The starting design was an antibody Fv directed at an endo-1,4-beta-xylanase from Actinomycetes. Its heavy chain (HC) lay mainly against a helical face of the target, and its light chain (LC) against an adjoining loop.

Target sequence: AVATGKLSDSQYVGILNREFNSVVAENEMKWDATEPQQGRFSYTGGDRLVSHARATGMSVRGHALLWHAQQPGWAQSLSGSALRNAAINHVTQVATHFRGQIHSWDVVNEAFADGGSGGRRDSNLQRTGNDWIEAAFRAARAADPGAKLC

Starting design: VH: QVQLVQSGAEVKKPGASVKVSCKASGYTFTDYFISWVRQAPGQGIEWMGWILPEYGFTNYAQKVQGRVTMTTDRSTSTAYMDLRSLRSDDTAVYYCARPPDPEDEDEGDLDGLAVWGQGTTVTVSS VL: DVVMTQSPLSLPVTLGQPASISCRSSQSIVDIRGVIYLNWFQQRPGQSPRRLIYKASNRASGVPDRFSGSGSGTDFTLKISRVEAEDVGFYYCMQFLRVPYTFGGGTKVEIK

Folding the sequences together gives this model.
């Protein structure tokens, strides 16, 4: 992961360019960073990372569109169809903004319980129903047909 | 076979609203963005926004933000563009358009405006 | 917004002769995989726009082979190898990498 504040450190950037083919933002592409208020999007940190990656020939891994752990406060207060629609709108808008610039998207992070069972994590997203993961992937595919979806 | 058929011409007064329809056929309506564009007389083409019919999510051009609402009716495979507070400079031909099929990798740009409606002339005059 | 600039604005051409239309973008419209998000449209008098070229150089289905597109980065060209009477009309480039999607100002092709 790369913190965008460290992109001004010339030694840190030199190490990135020599040692890695790809970068992922530490926090700047996560839900709470990109949509701090419902329907209001902020891309300053993500745009800086993507610009750096293009300038240096690196690919970008987008991390993450939906994640229970880093939801903005406004999403944590939603439930049911309001939450589901807000989540899928988030996926659609953010992936559209970065269209053509992301090698792979982590569409959903940590949707499954820790351990070997593979069961679904109990989260406000999961409590909207069983289709939210598929809906998120369909929206990301529609918004950025060239990105690999994980 | 894929067709987008739009509603007929409209004449409106300033301050009114207009709702243009775009009926889709020959494909799975919910799988594709519908974009709306317009072309004023003697001017170029201006993109107004898109809607994703599956979920009703929209992205509007800033110039029309606040005055436009795009909706769909999945049961009739119809998209709508509602433009409010009309001004004389909203006089234009309005088009809906759909991207190419996502499974056609040679043409697979979802917002590339591959299929166009026939256009709807909206005239705003007092 | 990505600004698309077309030239010339008016292009009178003798039947059977070539025509060439330039389109420039204010920033690159090529993605990290080299895909070019530029389409060309033809609008014949009284008709809807029709997609001619997609991804800068690919002819859309049903488009005659006298139409070709080329370019990359920020500079793009549409060529008609031998203009026919049916080619009269306006031609537009459009980028669709960045929202809002933006069109060039158009080029009127006419027979002189």
């Amino acid at each position: 992961a790369v913190a965008t504040g460290k992109l001004s450190d010339s030694q840190y950037v030199g190490i990135l360019n020599r040692e890695f083919n790809s970068v992922v933002a530490e926090n700047e592409m996560k839900w709470d960073a990109t949509e701090p208020q419902q329907g209001r999007f902020s891309y300053t940190g993500g745009d800086r990372l993507v610009s750096h990656a293009r300038a240096t020939g690196m690919s970008v891994r987008g991390h993450a569109l939906l994640w229970h752990a880093q939801q903005p406060g406004w999403a944590q207060s939603l439930s049911g169809s309001a939450l589901r629609n807000a989540a899928i709108n988030h996926v659609t808008q953010v992936a559209t903004h970065f269209r053509g610039q992301i090698h792979s998207w982590d569409v959903v992070n940590e949707a499954f319980a820790d351990g070997g069972s593979g069961g679904r994590r109990d989260s406000n997203l999961q409590r909207t129903g069983n289709d939210w993961i598929e809906a998120a992937f369909r929206a990301a595919r529609a918004a950025d047909p060239g990105a690999k979806l994980c | 076979q894929v067709q987008l058929v739009q509603s007929g011409a409209e004449v409106k007064k300033p301050g009114a609203s207009v709702k243009v329809s775009c009926k889709a056929s020959g494909y799975t309506f919910t799988d594709y963005f519908i974009s709306w564009v317009r072309q004023a007389p003697g001017q170029g083409i201006e993109w107004m926004g898109w809607i994703l019919p599956e979920y009703g999510f929209t992205n509007y051009a800033q110039k029309v933000q606040g005055r436009v609402t795009m909706t769909t009716d999945r049961s009739t495979s119809t998209a709508y563009m509602d433009l409010r507070s009309l001004r004389s400079d909203d006089t234009a031909v309005y088009y809906c358009a759909r991207p190419p099929d996502p499974e056609d990798e040679d043409e697979g740009d979802l917002d590339g405006l591959a299929v166009w409606g026939q256009g709807t002339t909206v005239t705003v005059s007092s | 917004d990505v600004v698309m600039t077309q030239s010339p604005l008016s292009l009178p051409v003798t039947l059977g002769q070539p025509a060439s239309i330039s389109c420039r973008s204010s920033q690159s419209i090529v993605d990290i995989r080299g895909v070019i998000y530029l389409n060309w449209f033809q609008q014949r008098p009284g008709q809807s726009p029709r997609r001619l070229i997609y991804k800068a150089s690919n002819r859309a289905s049903g488009v005659p082979d006298r139409f070709s597109g080329s370019g990359s980065g920020t500079d793009f060209t549409l060529k008609i190898s031998r203009v026919e009477a049916e080619d009269v009309g306006f031609y537009y480039c459009m980028q669709f990498l960045r929202v809002p999607y933006t069109f060039g100002g158009g080029t009127k092709v006419e027979i002189k």

Residues are numbered sequentially along each chain, not by an antibody scheme, and those without an HC or LC label belong to the target. At the outset, CDR-H2 spanned the helices carrying Ile88, Thr92, Gln93 and Arg138, where HC Glu54 formed a salt bridge with Arg138. CDR-L1 and CDR-L3 gathered around the loop from Arg99 to His103, and HC Asp111 in CDR-H3 paired with Arg99.

All structures and effects on binding came from a predictive model, and none was measured. Each round was built on and compared with the best design so far, called the reference.

In the first round, LC p.Tyr101Leu was predicted to be tolerated, with little change in binding. LC Tyr101, in CDR-L3, had hydrogen-bonded to Arg99, whereas leucine made no stable contact. Hydrogen bonds from CDR-L1 to Arg54, His103 and Gly146 also disappeared. The tyrosine's bond therefore seemed dispensable, but with no gain the starting design remained the reference.

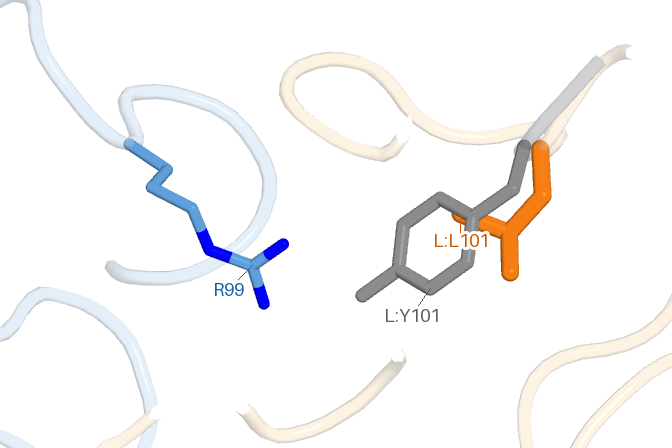
LC p.Tyr101Leu beside Arg99, with the old side chain in gray, the new one in orange and the target in blue. The close-ups each come from a single predicted structure, whose polar contacts are dashed; some don't hold up in repeat predictions, and the text doesn't count them.

At the same position, LC p.Tyr101Glu was predicted to weaken binding severely and was discarded. Glutamate might in principle have paired with Arg99, but the complex could no longer be modelled with confidence. Since leucine had been accepted, the cause was probably the added charge and not the missing hydrogen bond.

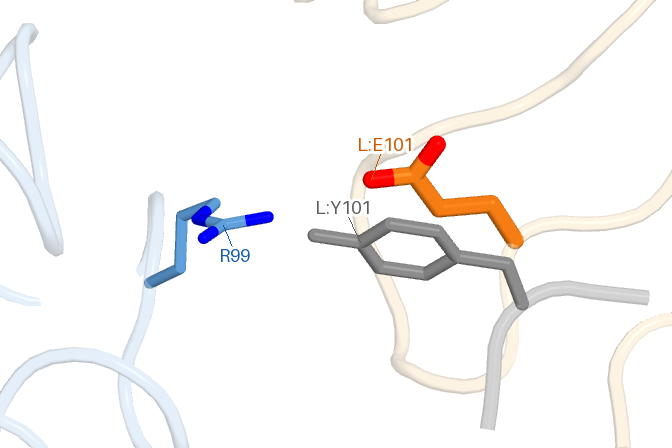
LC p.Tyr101Glu, shown with Arg99.

Predicted affinity fell sharply with LC p.Ile32Glu, which was not kept. LC Ile32, in CDR-L1, had packed against Arg54, Gln101 and His103 while its backbone hydrogen-bonded to that of Gly100. No reliable pose emerged for the variant. A carboxylate is costly to strip of water and may have been a poor replacement for a nonpolar side chain held so close to the loop.

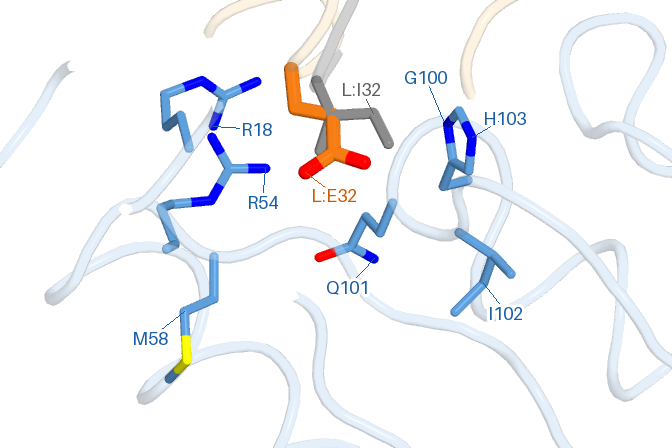
LC p.Ile32Glu among Arg54 and the loop from Gly100 to His103.

Next, HC p.Phe57Ile was predicted to strengthen binding greatly and became the reference. In CDR-H2, the phenylalanine had rested on Asn85, Ile88 and Asn89, and isoleucine kept the latter two while exchanging Asn85 for Thr92. HC Phe33 also reached Thr92, and CDR-L1 gained packing on Gly100 and Gly146, although contacts elsewhere with Ala142, Arg54 and Gln101 were lost. The compact, branched side chain plausibly let the Fv settle more closely against the helix.

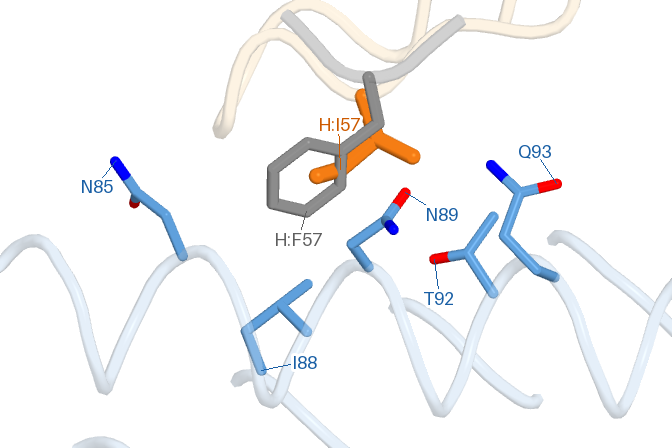
HC p.Phe57Ile against Asn85, Ile88, Asn89, Thr92 and Gln93.

The paired substitutions HC p.Phe33Lys/p.Asn59Tyr were expected to help, and both were carried forward. In CDR-H1, HC Phe33 had packed on Thr92 and Ala142. Lysine kept the Ala142 contact and hydrogen-bonded to its backbone, despite lying near the like charge of Arg99. In CDR-H2, HC Tyr59 replaced the asparagine's hydrogen bond to Gln93 with packing on Gln93 and Thr96.

Neighbouring residues shifted as well. HC Trp50 reached Ala142, HC Tyr55 left Ile88 and gained Asp131, and HC Ile57 now lay on Ile88, Arg138 and Ala139. The backbone of HC Thr58 lost its bond to Gln93, and HC Glu54 came close to the similarly charged Glu134. The benefit could not be assigned to either substitution alone.

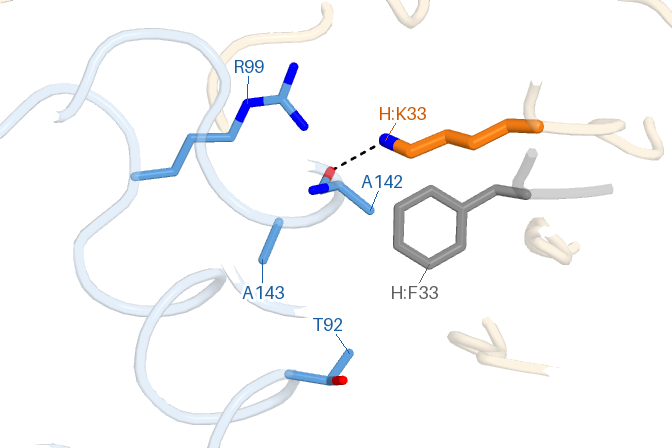
HC p.Phe33Lys with Thr92, Arg99, Ala142 and Ala143.

HC p.Ile57Tyr was predicted to be highly damaging, so isoleucine stayed. Tyrosine still touched Ile88 and Ala139 and added a hydrogen bond to the Ala135 backbone, but it lost the packing on Arg138. HC Tyr55 also came away from Asp131 and Glu134. Together with the earlier phenylalanine, this suggested that an aromatic ring was too bulky here, even when it brought an extra hydrogen bond.

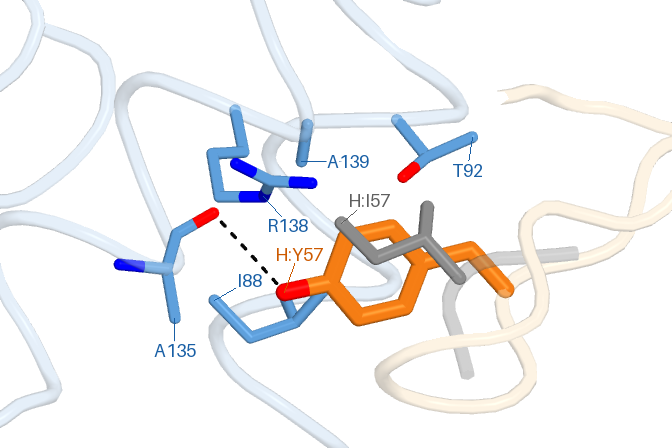
HC p.Ile57Tyr amid Ile88, Thr92, Ala135, Arg138 and Ala139.

With HC p.Leu110Phe, predicted affinity was essentially unchanged, and the reference stood. Both side chains packed on Pro145 from CDR-H3. The larger ring found no further partner, so either nonpolar residue appeared sufficient.

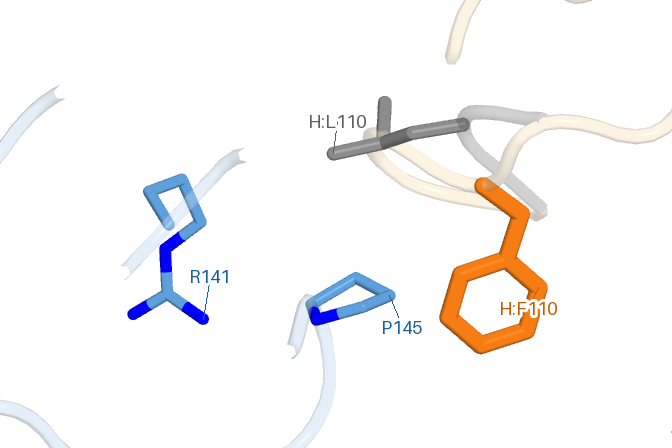
HC p.Leu110Phe near Arg141 and Pro145.

The following round, HC p.Trp50Ile/p.Tyr55Trp, was expected to hurt and was set aside. HC Trp50 had bridged Thr92 and Ala142, but the smaller isoleucine held no lasting contact. HC Tyr55 had lain along Asp131, Glu134, Ala135 and Arg138, with a hydrogen bond to Glu134. Tryptophan kept only Ala135 and turned toward Arg84 and Ile88, while HC Ile57 traded Arg138 and Ala139 for Asn89. A looser hold on the Arg138 helix may explain the decline, though either substitution could have been responsible.

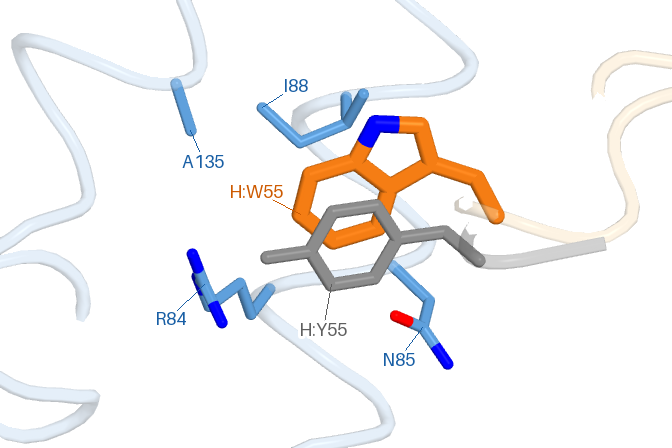
HC p.Tyr55Trp near Arg84, Asn85, Ile88 and Ala135, with the old binder superposed on the new pose.

HC p.Thr58Tyr was predicted to be advantageous and gave a new reference. Both threonine and tyrosine only grazed Thr92, so the contacts did not explain the gain. An indirect effect on the shape of CDR-H2 was possible.

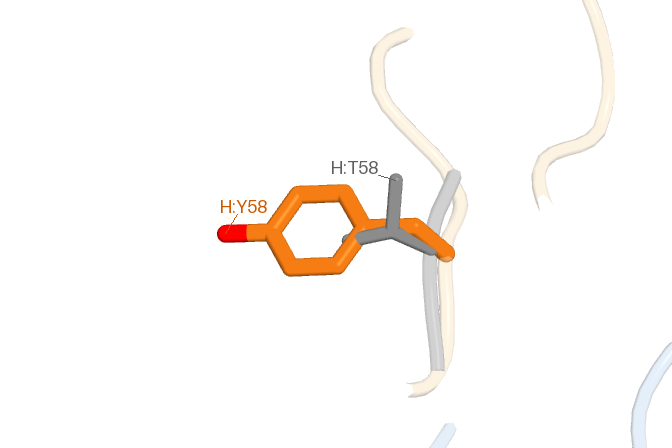
HC p.Thr58Tyr, with no target residue near enough to be drawn.

For HC p.Leu52Arg, predicted affinity fell steeply, and leucine was retained. This CDR-H2 leucine had packed against Arg138, and arginine instead placed a positive charge beside it. HC Tyr55 lost Asp131, and LC Leu97 lost its backbone hydrogen bond to Arg99. Charge repulsion in place of nonpolar packing was the likeliest cause.

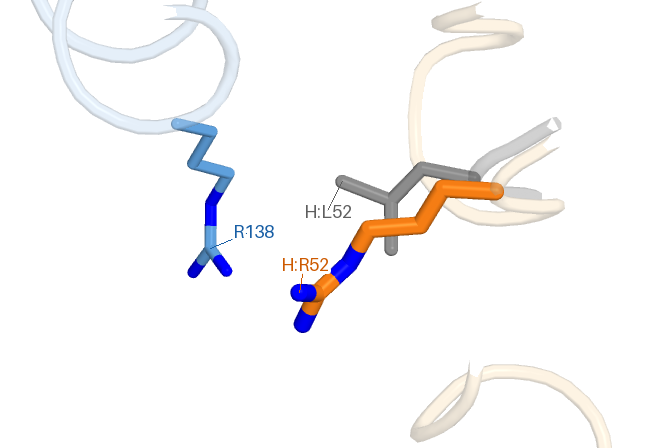
HC p.Leu52Arg next to Arg138.

HC p.Ile57Arg was expected to hurt badly and was rejected. The isoleucine had fitted among Ile88, Arg138 and Ala139, whereas the arginine variant could not be placed with confidence. A long, charged side chain presumably suited neither the limited nonpolar space nor the neighbouring Arg138.

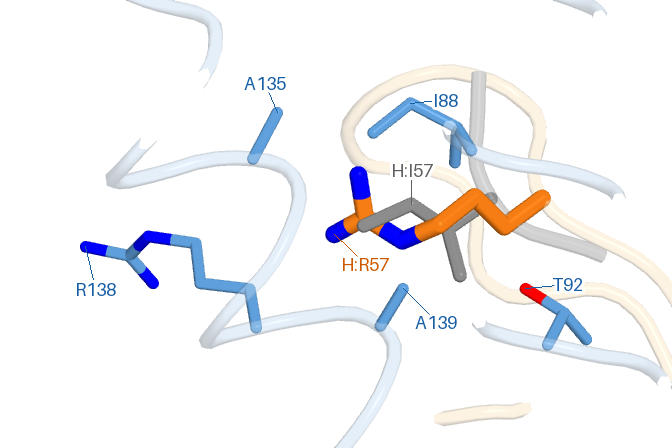
HC p.Ile57Arg with Ile88, Thr92, Ala135, Arg138 and Ala139.

The combination HC p.Tyr58Asn/p.Tyr59Asn was predicted to weaken binding markedly, and both tyrosines were kept. HC position 58 remained marginal, now brushing Gln93 instead of Thr92. HC Asn59 recovered its original hydrogen bond to Gln93 but gave up the ring's packing across Thr92, Gln93 and Thr96. HC Lys33 and HC Trp50 both lost Ala142, while HC Tyr55 regained Ile88. The result was consistent with broad packing being worth more than that hydrogen bond, but it did not separate the two substitutions.

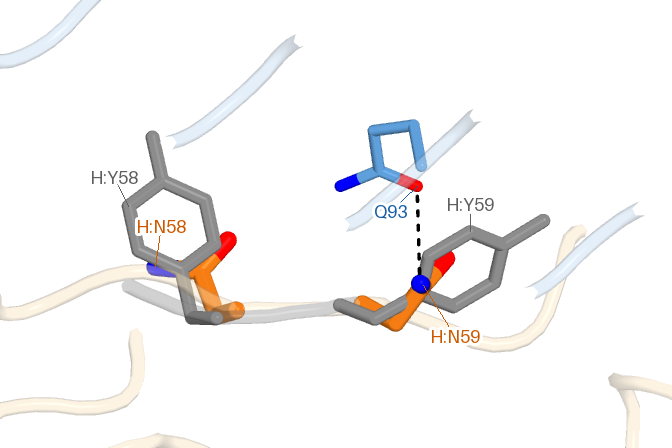
HC p.Tyr58Asn/p.Tyr59Asn near Gln93, with the old binder superposed on the new pose.

LC p.Ser28Tyr was predicted to be neutral and was not adopted. Neither side chain at this CDR-L1 position made persistent contact with the target, so the added ring apparently had nothing to pack against.

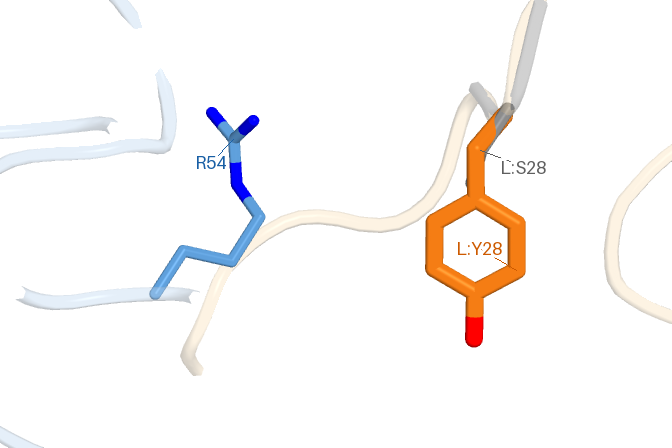
LC p.Ser28Tyr, shown with Arg54.

HC p.Tyr55Phe left predicted affinity about level, and the reference was unchanged. Phenylalanine preserved the packing on Asp131, Glu134, Ala135 and Arg138. The hydrogen bond to Glu134 went with the hydroxyl, and a backbone hydrogen bond to Arg84 appeared. The ring thus seemed to matter more than its hydroxyl.

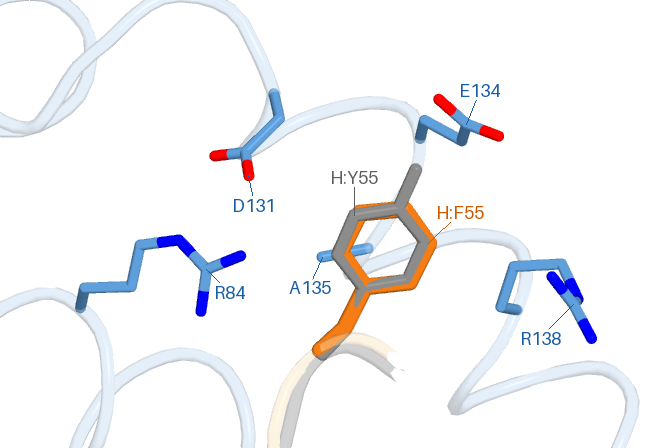
HC p.Tyr55Phe with Arg84, Asp131, Glu134, Ala135 and Arg138.

The best design overall carried HC p.Phe33Lys/p.Phe57Ile/p.Thr58Tyr/p.Asn59Tyr with the original LC. Its interface was modelled with confidence, and it was predicted to bind far more strongly than the starting design.

Final design: VH: QVQLVQSGAEVKKPGASVKVSCKASGYTFTDYKISWVRQAPGQGIEWMGWILPEYGIYYYAQKVQGRVTMTTDRSTSTAYMDLRSLRSDDTAVYYCARPPDPEDEDEGDLDGLAVWGQGTTVTVSS VL: DVVMTQSPLSLPVTLGQPASISCRSSQSIVDIRGVIYLNWFQQRPGQSPRRLIYKASNRASGVPDRFSGSGSGTDFTLKISRVEAEDVGFYYCMQFLRVPYTFGGGTKVEIK

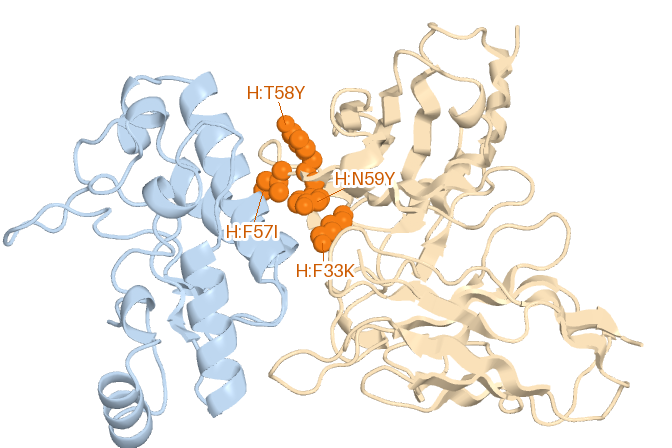
The whole final complex, with the target in pale blue, the binder in pale orange and the side chains that differ from the start as orange spheres.

Overall, the predictions favored close packing of CDR-H2 against the target's helices. The clearest preference was for a compact, branched, nonpolar residue at HC 57, among Ile88, Arg138 and Ala139. Around it they favored leucine at HC 52 against Arg138, tyrosine or phenylalanine at HC 55, and tyrosine at HC 58. Support for HC Lys33 and HC Trp50 at Ala142, and for HC Tyr59 across Thr92, Gln93 and Thr96, came only from paired substitutions.

The best model also retained the salt bridges from HC Glu54 to Arg138 and from HC Asp111 to Arg99, neither tested directly. The LC held the Arg99 to His103 loop through backbone hydrogen bonds and the nonpolar LC Ile32. Extra bulk at HC 110 or LC 28 offered no predicted benefit. The predictions argued against aromatic rings at HC 57, arginine at HC 52 or HC 57, and glutamate at LC 32 or LC 101, even with a target arginine nearby.